# Shaping a nanobody against a bacterial Fic family protein

The target is a bacterial Fic family protein, possibly just one domain of it.

Target sequence: MTFPVSEQVTEQVKKLVKVLDKEMDRQEIQNKLGLSHRENFRSNYLKPALNVGFVEMTIPDKPNSSLQKYRLTILGKQLKGKL

Starting nanobody, numbered sequentially rather than by an antibody scheme: QVQLQQSGGGLVQAGGSLRLSCAASGRTSSVKNVGWFRQAPGKEREFVGGIIFDFDFTTYADSVRGRFTISRDDAKATVYLQMNSLKPEDTAVYYCATAKYFLSILKGGPDVIWGQGTQVTVSS

Modelled complex:
Amino acid sequence: MTFPVSEQVTEQVKKLVKVLDKEMDRQEIQNKLGLSHRENFRSNYLKPALNVGFVEMTIPDKPNSSLQKYRLTILGKQLKGKL
Amino acid sequence: QVQLQQSGGGLVQAGGSLRLSCAASGRTSSVKNVGWFRQAPGKEREFVGGIIFDFDFTTYADSVRGRFTISRDDAKATVYLQMNSLKPEDTAVYYCATAKYFLSILKGGPDVIWGQGTQVTVSS
């Protein structure tokens, strides 16, 4: 029995962590990544980064807020420093 | 499931070293991260360090940074906690844990799978 190749720190998650600086809303992040499709960004970039713990919402109790922004966690800053 | 079997604890003098093992069995392909925790008598369980298998990303609590090292052996489906320069305050029951996402381990979520614990005692 062996451990598999992991899928938590994908190339998409790394790209998100690299571009995220200070606090950015969804549109700013998508623009910096060159992504026009919202669902692709949400499914392949944002949600995985939130789930692994590299990114956090600034308004976590209102996930659909128009004022929502995202920032790196301490863990995310550590990953960014290694990229 | 996944089961985590721990080994390697014991009694050691201050300044000594121990290596703890956390061996996964069952659906080991689903194990993508391991966290280490410890709980001293009368204290809250505290995070010691963890590894995310992607990139072998490791992180450590400040109290153990530079003394403890996490590694893994994929062929044996085992994660190790190498503990060096041990102090009496490192005395605790040590637990390994895994979850679908590393954040769940840090938050103590309901999906966390725990090893059975192993006692580490550091005498002065």

All structures and binding changes described here are computed predictions, not measurements.

## The binder's CDR2 and CDR3 loops

The first mutant is Thr58→Ile + Tyr101→Arg, and according to the prediction it is worse at holding the target than the starting design. The binder loses a hydroxyl in CDR2 and trades an aromatic ring for a positive charge in CDR3. Neither design can be placed reliably on the target, so contacts cannot tell us which swap is responsible.

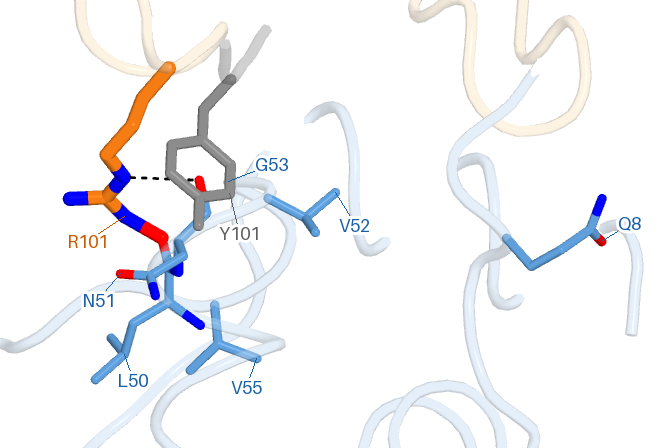
Tyr101→Arg, with the old side chain in gray, the new one in orange, and target residues including Gln8, Asn51 and Val52 in blue. In every panel, a dashed line is a polar contact in that particular model; the discussion ignores those that don't recur across predictions.

When Phe53→Leu is introduced, the modelled complex is weaker. Leucine keeps this CDR2 position hydrophobic but lacks the broad, flat face of a ring. Lost packing surface is a possible cause, though the binding geometry is uncertain both before and after.

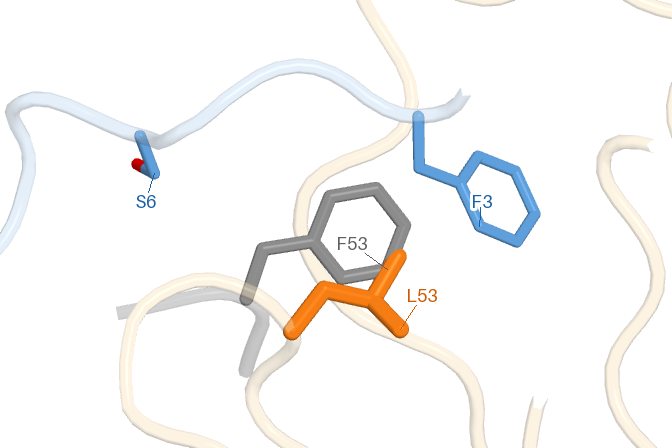
Phe53→Leu beside target Phe3 and Ser6.

Predicted binding after Leu106→Ala is worse than that of the running best, which is still the starting design. The swap cuts a CDR3 side chain back to a methyl group. Without a dependable structure, we cannot say whether the missing carbons serve the interface or support the loop itself.

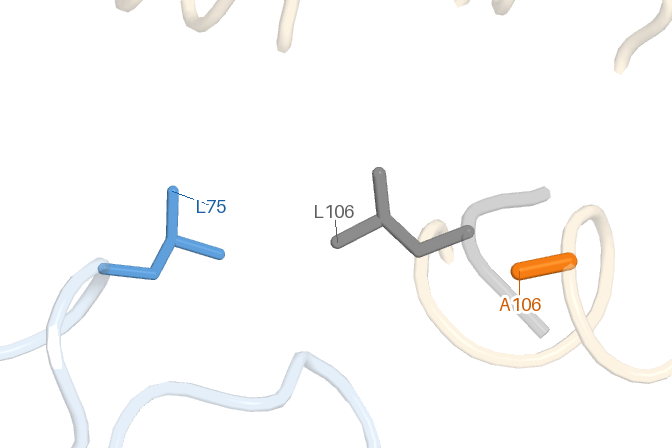
Leu106→Ala with target Leu75.

The Thr58→Glu mutant's affinity is estimated to be close to that of the running best. Here the complex is defined well enough to show a hydrogen bond from the backbone of binder Glu58 to target Gln78. That bond does not use the new carboxylate, which may be why the added charge brings no clear benefit. The swap is not kept.

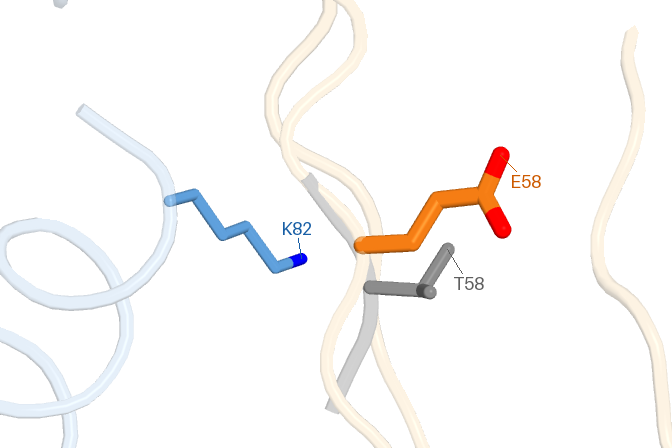
Thr58→Glu with target Lys82.

The change Asp54→Gly + Phe57→Leu leaves the expected hold neither tighter nor looser. CDR2 gives up a negative charge and an aromatic ring, and glycine allows its backbone more freedom. Neither complex is predicted clearly enough to tell harmless swaps from ones that cancel, and the starting design stays.

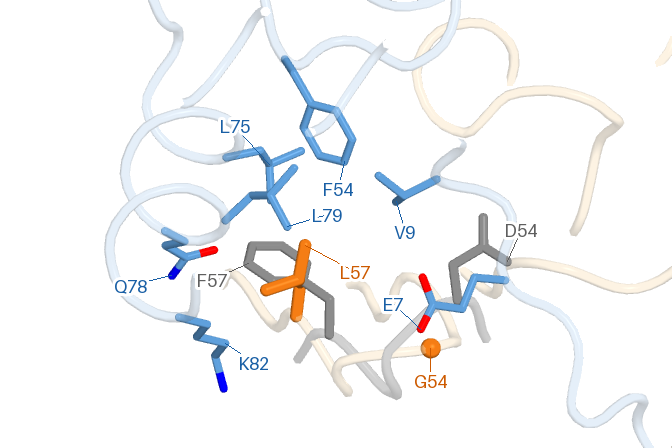
Asp54→Gly + Phe57→Leu among target residues including Val9, Phe54, Leu75 and Leu79.

## CDR1 and the loops around target Gln8

According to the prediction, Thr28→Gln makes the binder better at holding the target, and this mutant becomes the running best. A short, branched CDR1 side chain gives way to a longer polar one. The binder now has a definite placement, yet Gln28 makes no consistent contact with the target. The benefit may be indirect, perhaps through the shape of the loop.

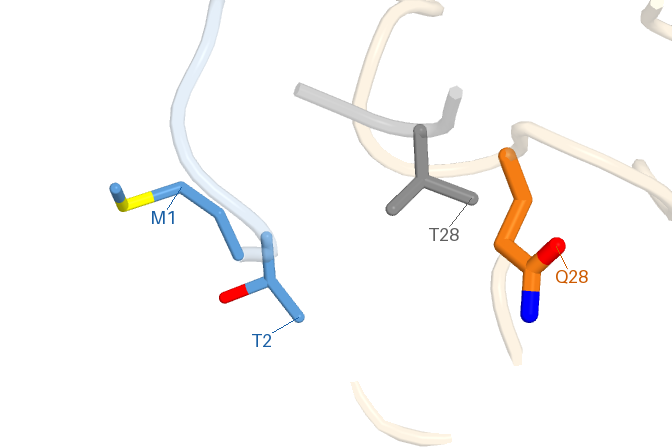
Thr28→Gln with target Met1 and Thr2.

With Ile52→Met + Lys100→Arg added, the computed complex is much weaker. In the running best, both binder residues meet target Gln8: Ile52 rests against it, and Lys100 hydrogen-bonds to it through the backbone. The mutant has no reliable placement. Both swaps look conservative, but methionine is more flexible than isoleucine and arginine has a bulkier tip than lysine, so either could disturb the fit.

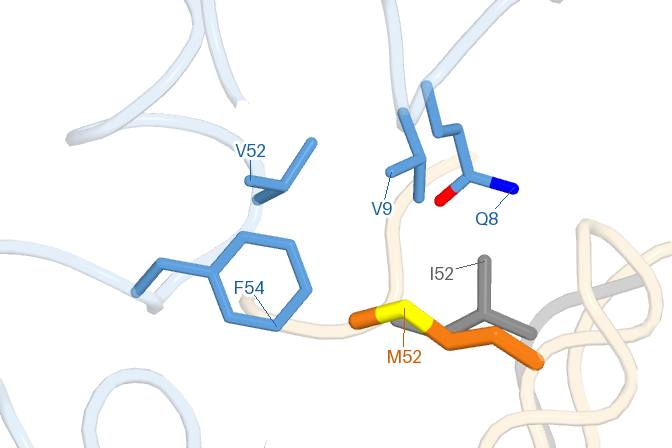
Ile52→Met amid target Gln8, Val9, Val52 and Phe54.

After Gly108→Gln, predicted binding is better than that of the running best, so the swap is carried forward with Gln28. Neither residue at this CDR3 position keeps a contact with the target. The differences appear elsewhere: binder Phe55 gains packing against target Leu83, while binder Lys100 loses its bond to target Gln8 and binder Leu103 stops packing against target Asn51. These exchanges do not readily explain the gain.

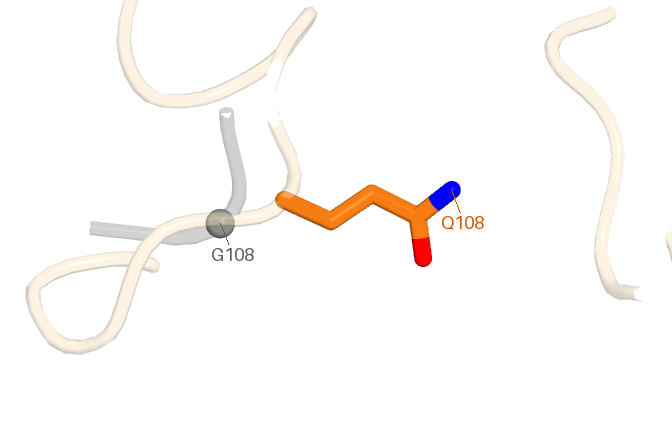
Gly108→Gln, with no target residue near enough to be drawn.

## CDR2 and the target's N-terminal stretch

The affinity of the Phe53→Trp mutant is estimated to be far lower than that of the running best. Binder Phe53 lies against target Phe3, one aromatic residue on another, whereas with tryptophan the complex is no longer well defined. The smaller leucine also does worse in the starting design, which suggests that phenylalanine's particular size and shape matter more than hydrophobicity alone.

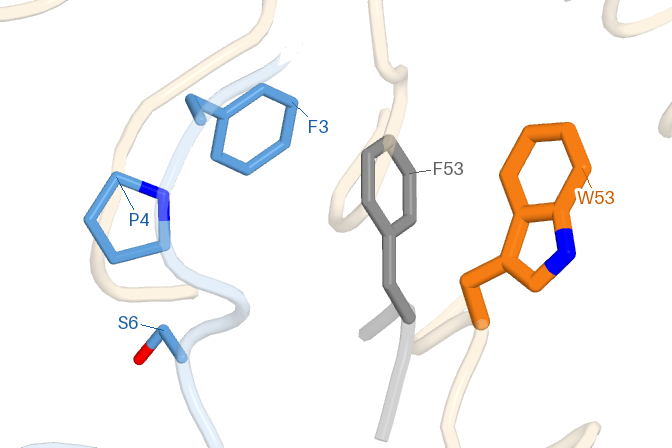
Phe53→Trp beside target Phe3, Pro4 and Ser6.

The next change is Asp54→Tyr + Phe102→Leu, and its predicted effect is a far looser hold. Binder Asp54 sits against target Ser6 and Val9 and hydrogen-bonds to the target backbone at Gln8 and Val9. In CDR3, Phe102 covers target Leu75. The mutant cannot be positioned with confidence, and the fault could lie with the lost carboxylate, the lost CDR3 ring or both.

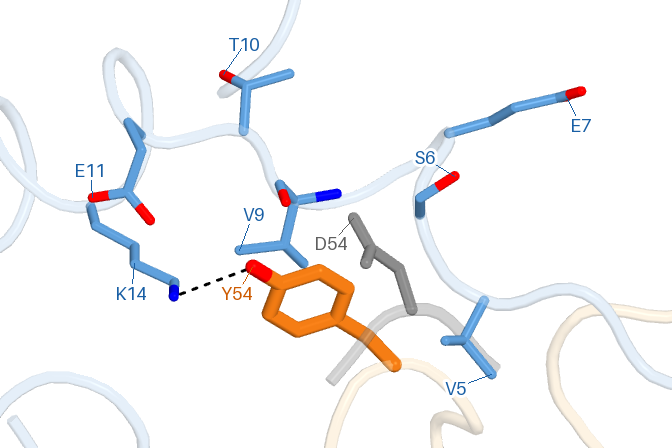
Asp54→Tyr among target residues including Ser6, Val9 and Thr10.

On its own, Asp54→Glu is predicted to make the binder much worse at holding the target. The charge is unchanged, yet the arrangement in which aspartate bonds to the backbone of target Gln8 and Val9 gives way to an uncertain one. Hydrogen bonds demand precise distances and angles, so the extra methylene probably puts the carboxylate out of register in this geometry.

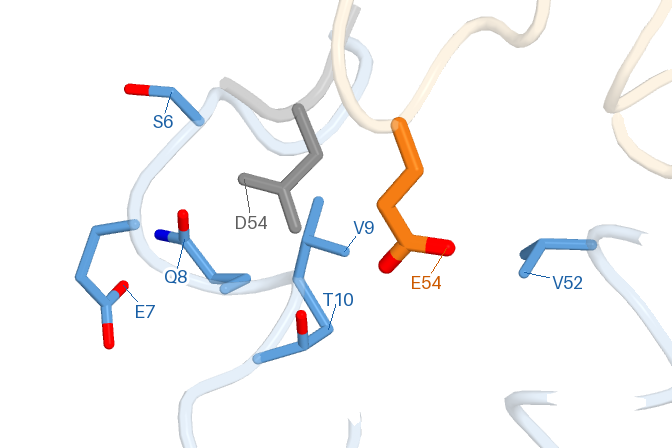
Asp54→Glu beside the target stretch from Ser6 to Thr10.

When Ile52→His + Asp54→Val is introduced, the modelled complex is far weaker. Binder Ile52 had been lying against target Gln8 and Phe54, and histidine brings a polar ring to that spot. Valine, for its part, cannot make the side-chain hydrogen bonds of binder Asp54. Either loss is a plausible cause, but the mutant offers no trustworthy contacts to inspect.

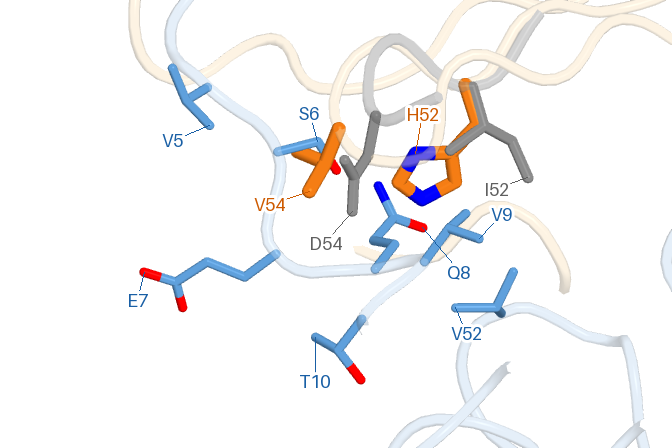
Ile52→His + Asp54→Val laid onto the earlier design's pose, near target Ser6, Gln8, Val9 and Val52.

## The surface around target Phe54 and Leu75

Computed binding after Lys32→Asn + Phe57→Leu is on par with that of the running best, and the pair is not kept. In CDR1, Lys32 touches target Ser6, whereas Asn32 packs and hydrogen-bonds with target Gln8. Binder Phe57 spans target Phe54, Leu75, Gln78, Leu79 and Lys82, and leucine retains all but Leu75.

Nearby, binder Phe55 moves from target Leu83 to Lys82, and the hydrogen bond to target Gln78 passes from binder Thr59 to the backbone of Thr58. Binder Leu103 loses a backbone bond with target Val52. Gains and losses appear to balance.

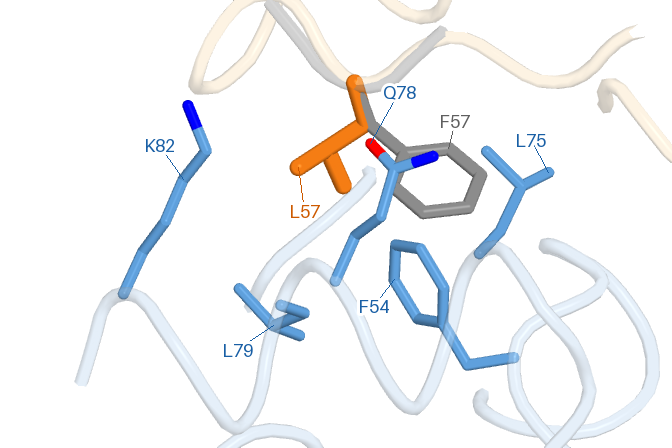
Phe57→Leu with the old binder laid onto the new pose, beside target Phe54, Leu75, Gln78, Leu79 and Lys82.

For Phe57→Leu + Tyr101→Gly, affinity is estimated to be far higher than that of the running best, and both swaps are carried forward. Binder Leu57 keeps target Phe54 and Leu75 but releases Gln78, Leu79 and Lys82. Where binder Tyr101 leaned on target Asn51, glycine only grazes it.

The binder also shifts on the target. Its Ile52 leaves target Gln8 and gains Val52 and Leu75, its Phe55 reaches target Thr10, and its Asp54 gives up the bonds to the target backbone. Smaller side chains may let the loops settle more closely onto hydrophobic surface. It is tempting to credit glycine, since the other Leu57 mutants change little, but each of those carries a different partner swap and neither change is tested alone.

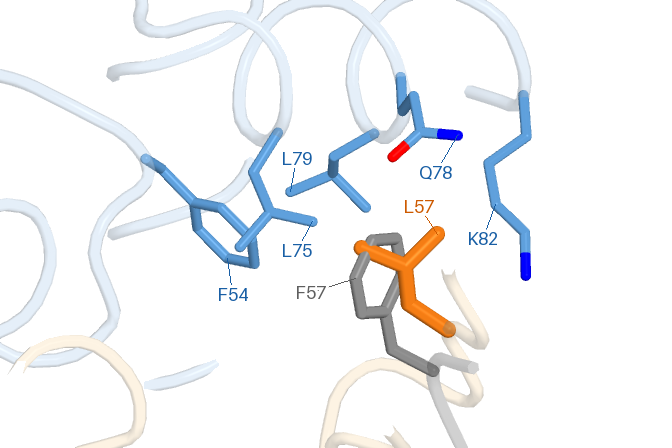
Phe57→Leu with target Phe54, Leu75, Gln78, Leu79 and Lys82.

The change Ile52→Leu has a large predicted effect: a much looser hold. Binder Ile52 contacts target Val52, Phe54 and Leu75, and leucine loses Val52. The binder shifts, so that its Phe55 leaves target Thr10, Val13 and Phe54 and picks up Lys82. Binder Asp54 regains packing and a hydrogen bond with target Val9, evidently without compensating. Since leucine and isoleucine are isomers, the position of the branch seems to be what matters.

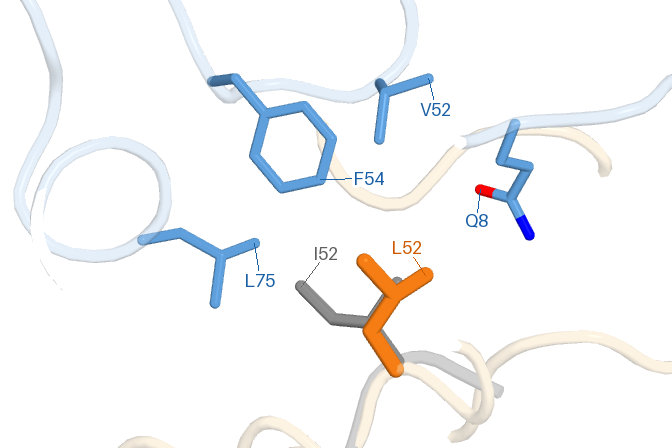
Ile52→Leu amid target Gln8, Val52, Phe54 and Leu75.

According to the prediction, Phe55→Trp makes the binder far worse at holding the target. Binder Phe55 nestles among target Thr10, Val13, Lys14, Phe54 and Leu79, bridging helices that are distant in sequence. Tryptophan keeps only Lys14 and Leu79 of these and extends toward Lys82 and Leu83. Binder Ile52 and Phe102 both lose target Val52, and binder Thr59 loses its bond to target Gln78. The larger ring probably cannot fit the same recess and displaces its neighbors.

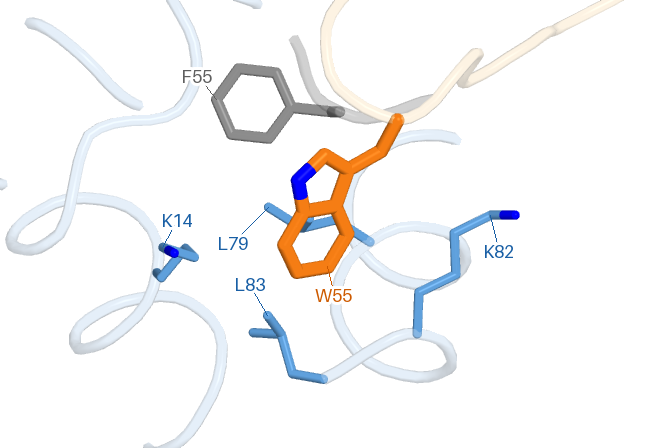
Phe55→Trp with the old binder laid onto the new pose, beside target Lys14, Leu79, Lys82 and Leu83.

## Backbone bonds to target Asn51 and Lys82

When Asp56→Gln + Phe102→Val is introduced, the complex is expected to be much weaker. Binder Asp56 bonds through its backbone to target Lys82. Binder Phe102 pairs backbone to backbone with target Asn51 while lying against target Val52 and Leu75. The mutant's placement is too uncertain to read. Backbone bonds can in principle survive a swap, making the lost ring a natural suspect, but the lost charge at position 56 may also matter.

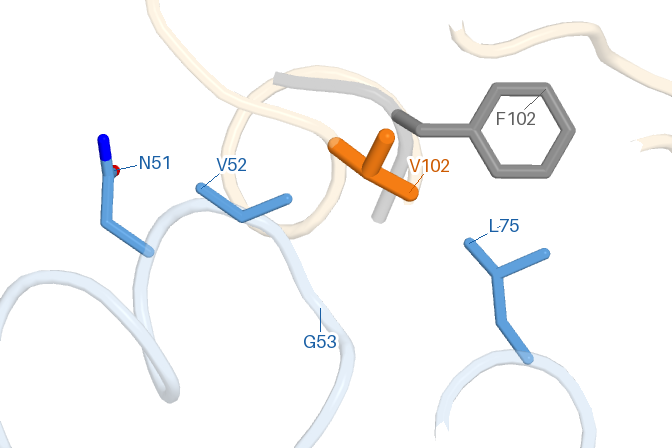
Phe102→Val beside target Asn51, Val52, Gly53 and Leu75.

## The interface as a whole

The best design overall is Thr28→Gln + Phe57→Leu + Tyr101→Gly + Gly108→Gln. It is predicted to bind far better than the starting design, with a confidently modelled interface.

Its sequence: QVQLQQSGGGLVQAGGSLRLSCAASGRQSSVKNVGWFRQAPGKEREFVGGIIFDFDLTTYADSVRGRFTISRDDAKATVYLQMNSLKPEDTAVYYCATAKGFLSILKQGPDVIWGQGTQVTVSS

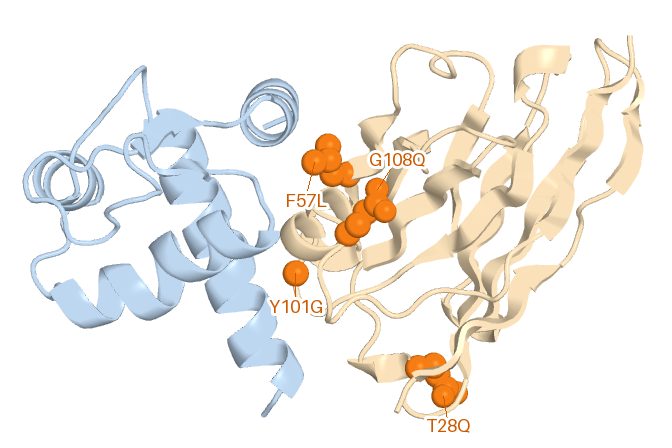
The whole final complex, with the target in pale blue, the binder in pale orange and the side chains that differ from the start as orange spheres.

The predictions favor a binder that covers the hydrophobic surface formed by target Val52, Phe54, Leu75 and Leu79 with closely fitted side chains. CDR2 supplies most of them: a β-branched isoleucine at 52, a phenylalanine at 55 that also reaches target Thr10, Val13 and Lys14, and a leucine at 57, favored in combination with glycine at 101. CDR3 adds the ring of Phe102, whose replacements are tested only alongside other swaps.

Hydrogen bonds border this core. The backbones of binder Phe102 and Leu103 pair with that of target Asn51, the backbone of binder Asp56 meets target Lys82, and the small polar Thr59 of the binder bonds to target Gln78. Glutamines at binder positions 28 and 108 are favored too, although they make no lasting contact.

The predictions argue against tryptophan at binder position 53 or 55, leucine at 52, and glutamate at 54 while aspartate there bonds to the target backbone. Matching a residue's chemical class is not enough on this surface, where the favored side chains also have a particular length, branching and ring size.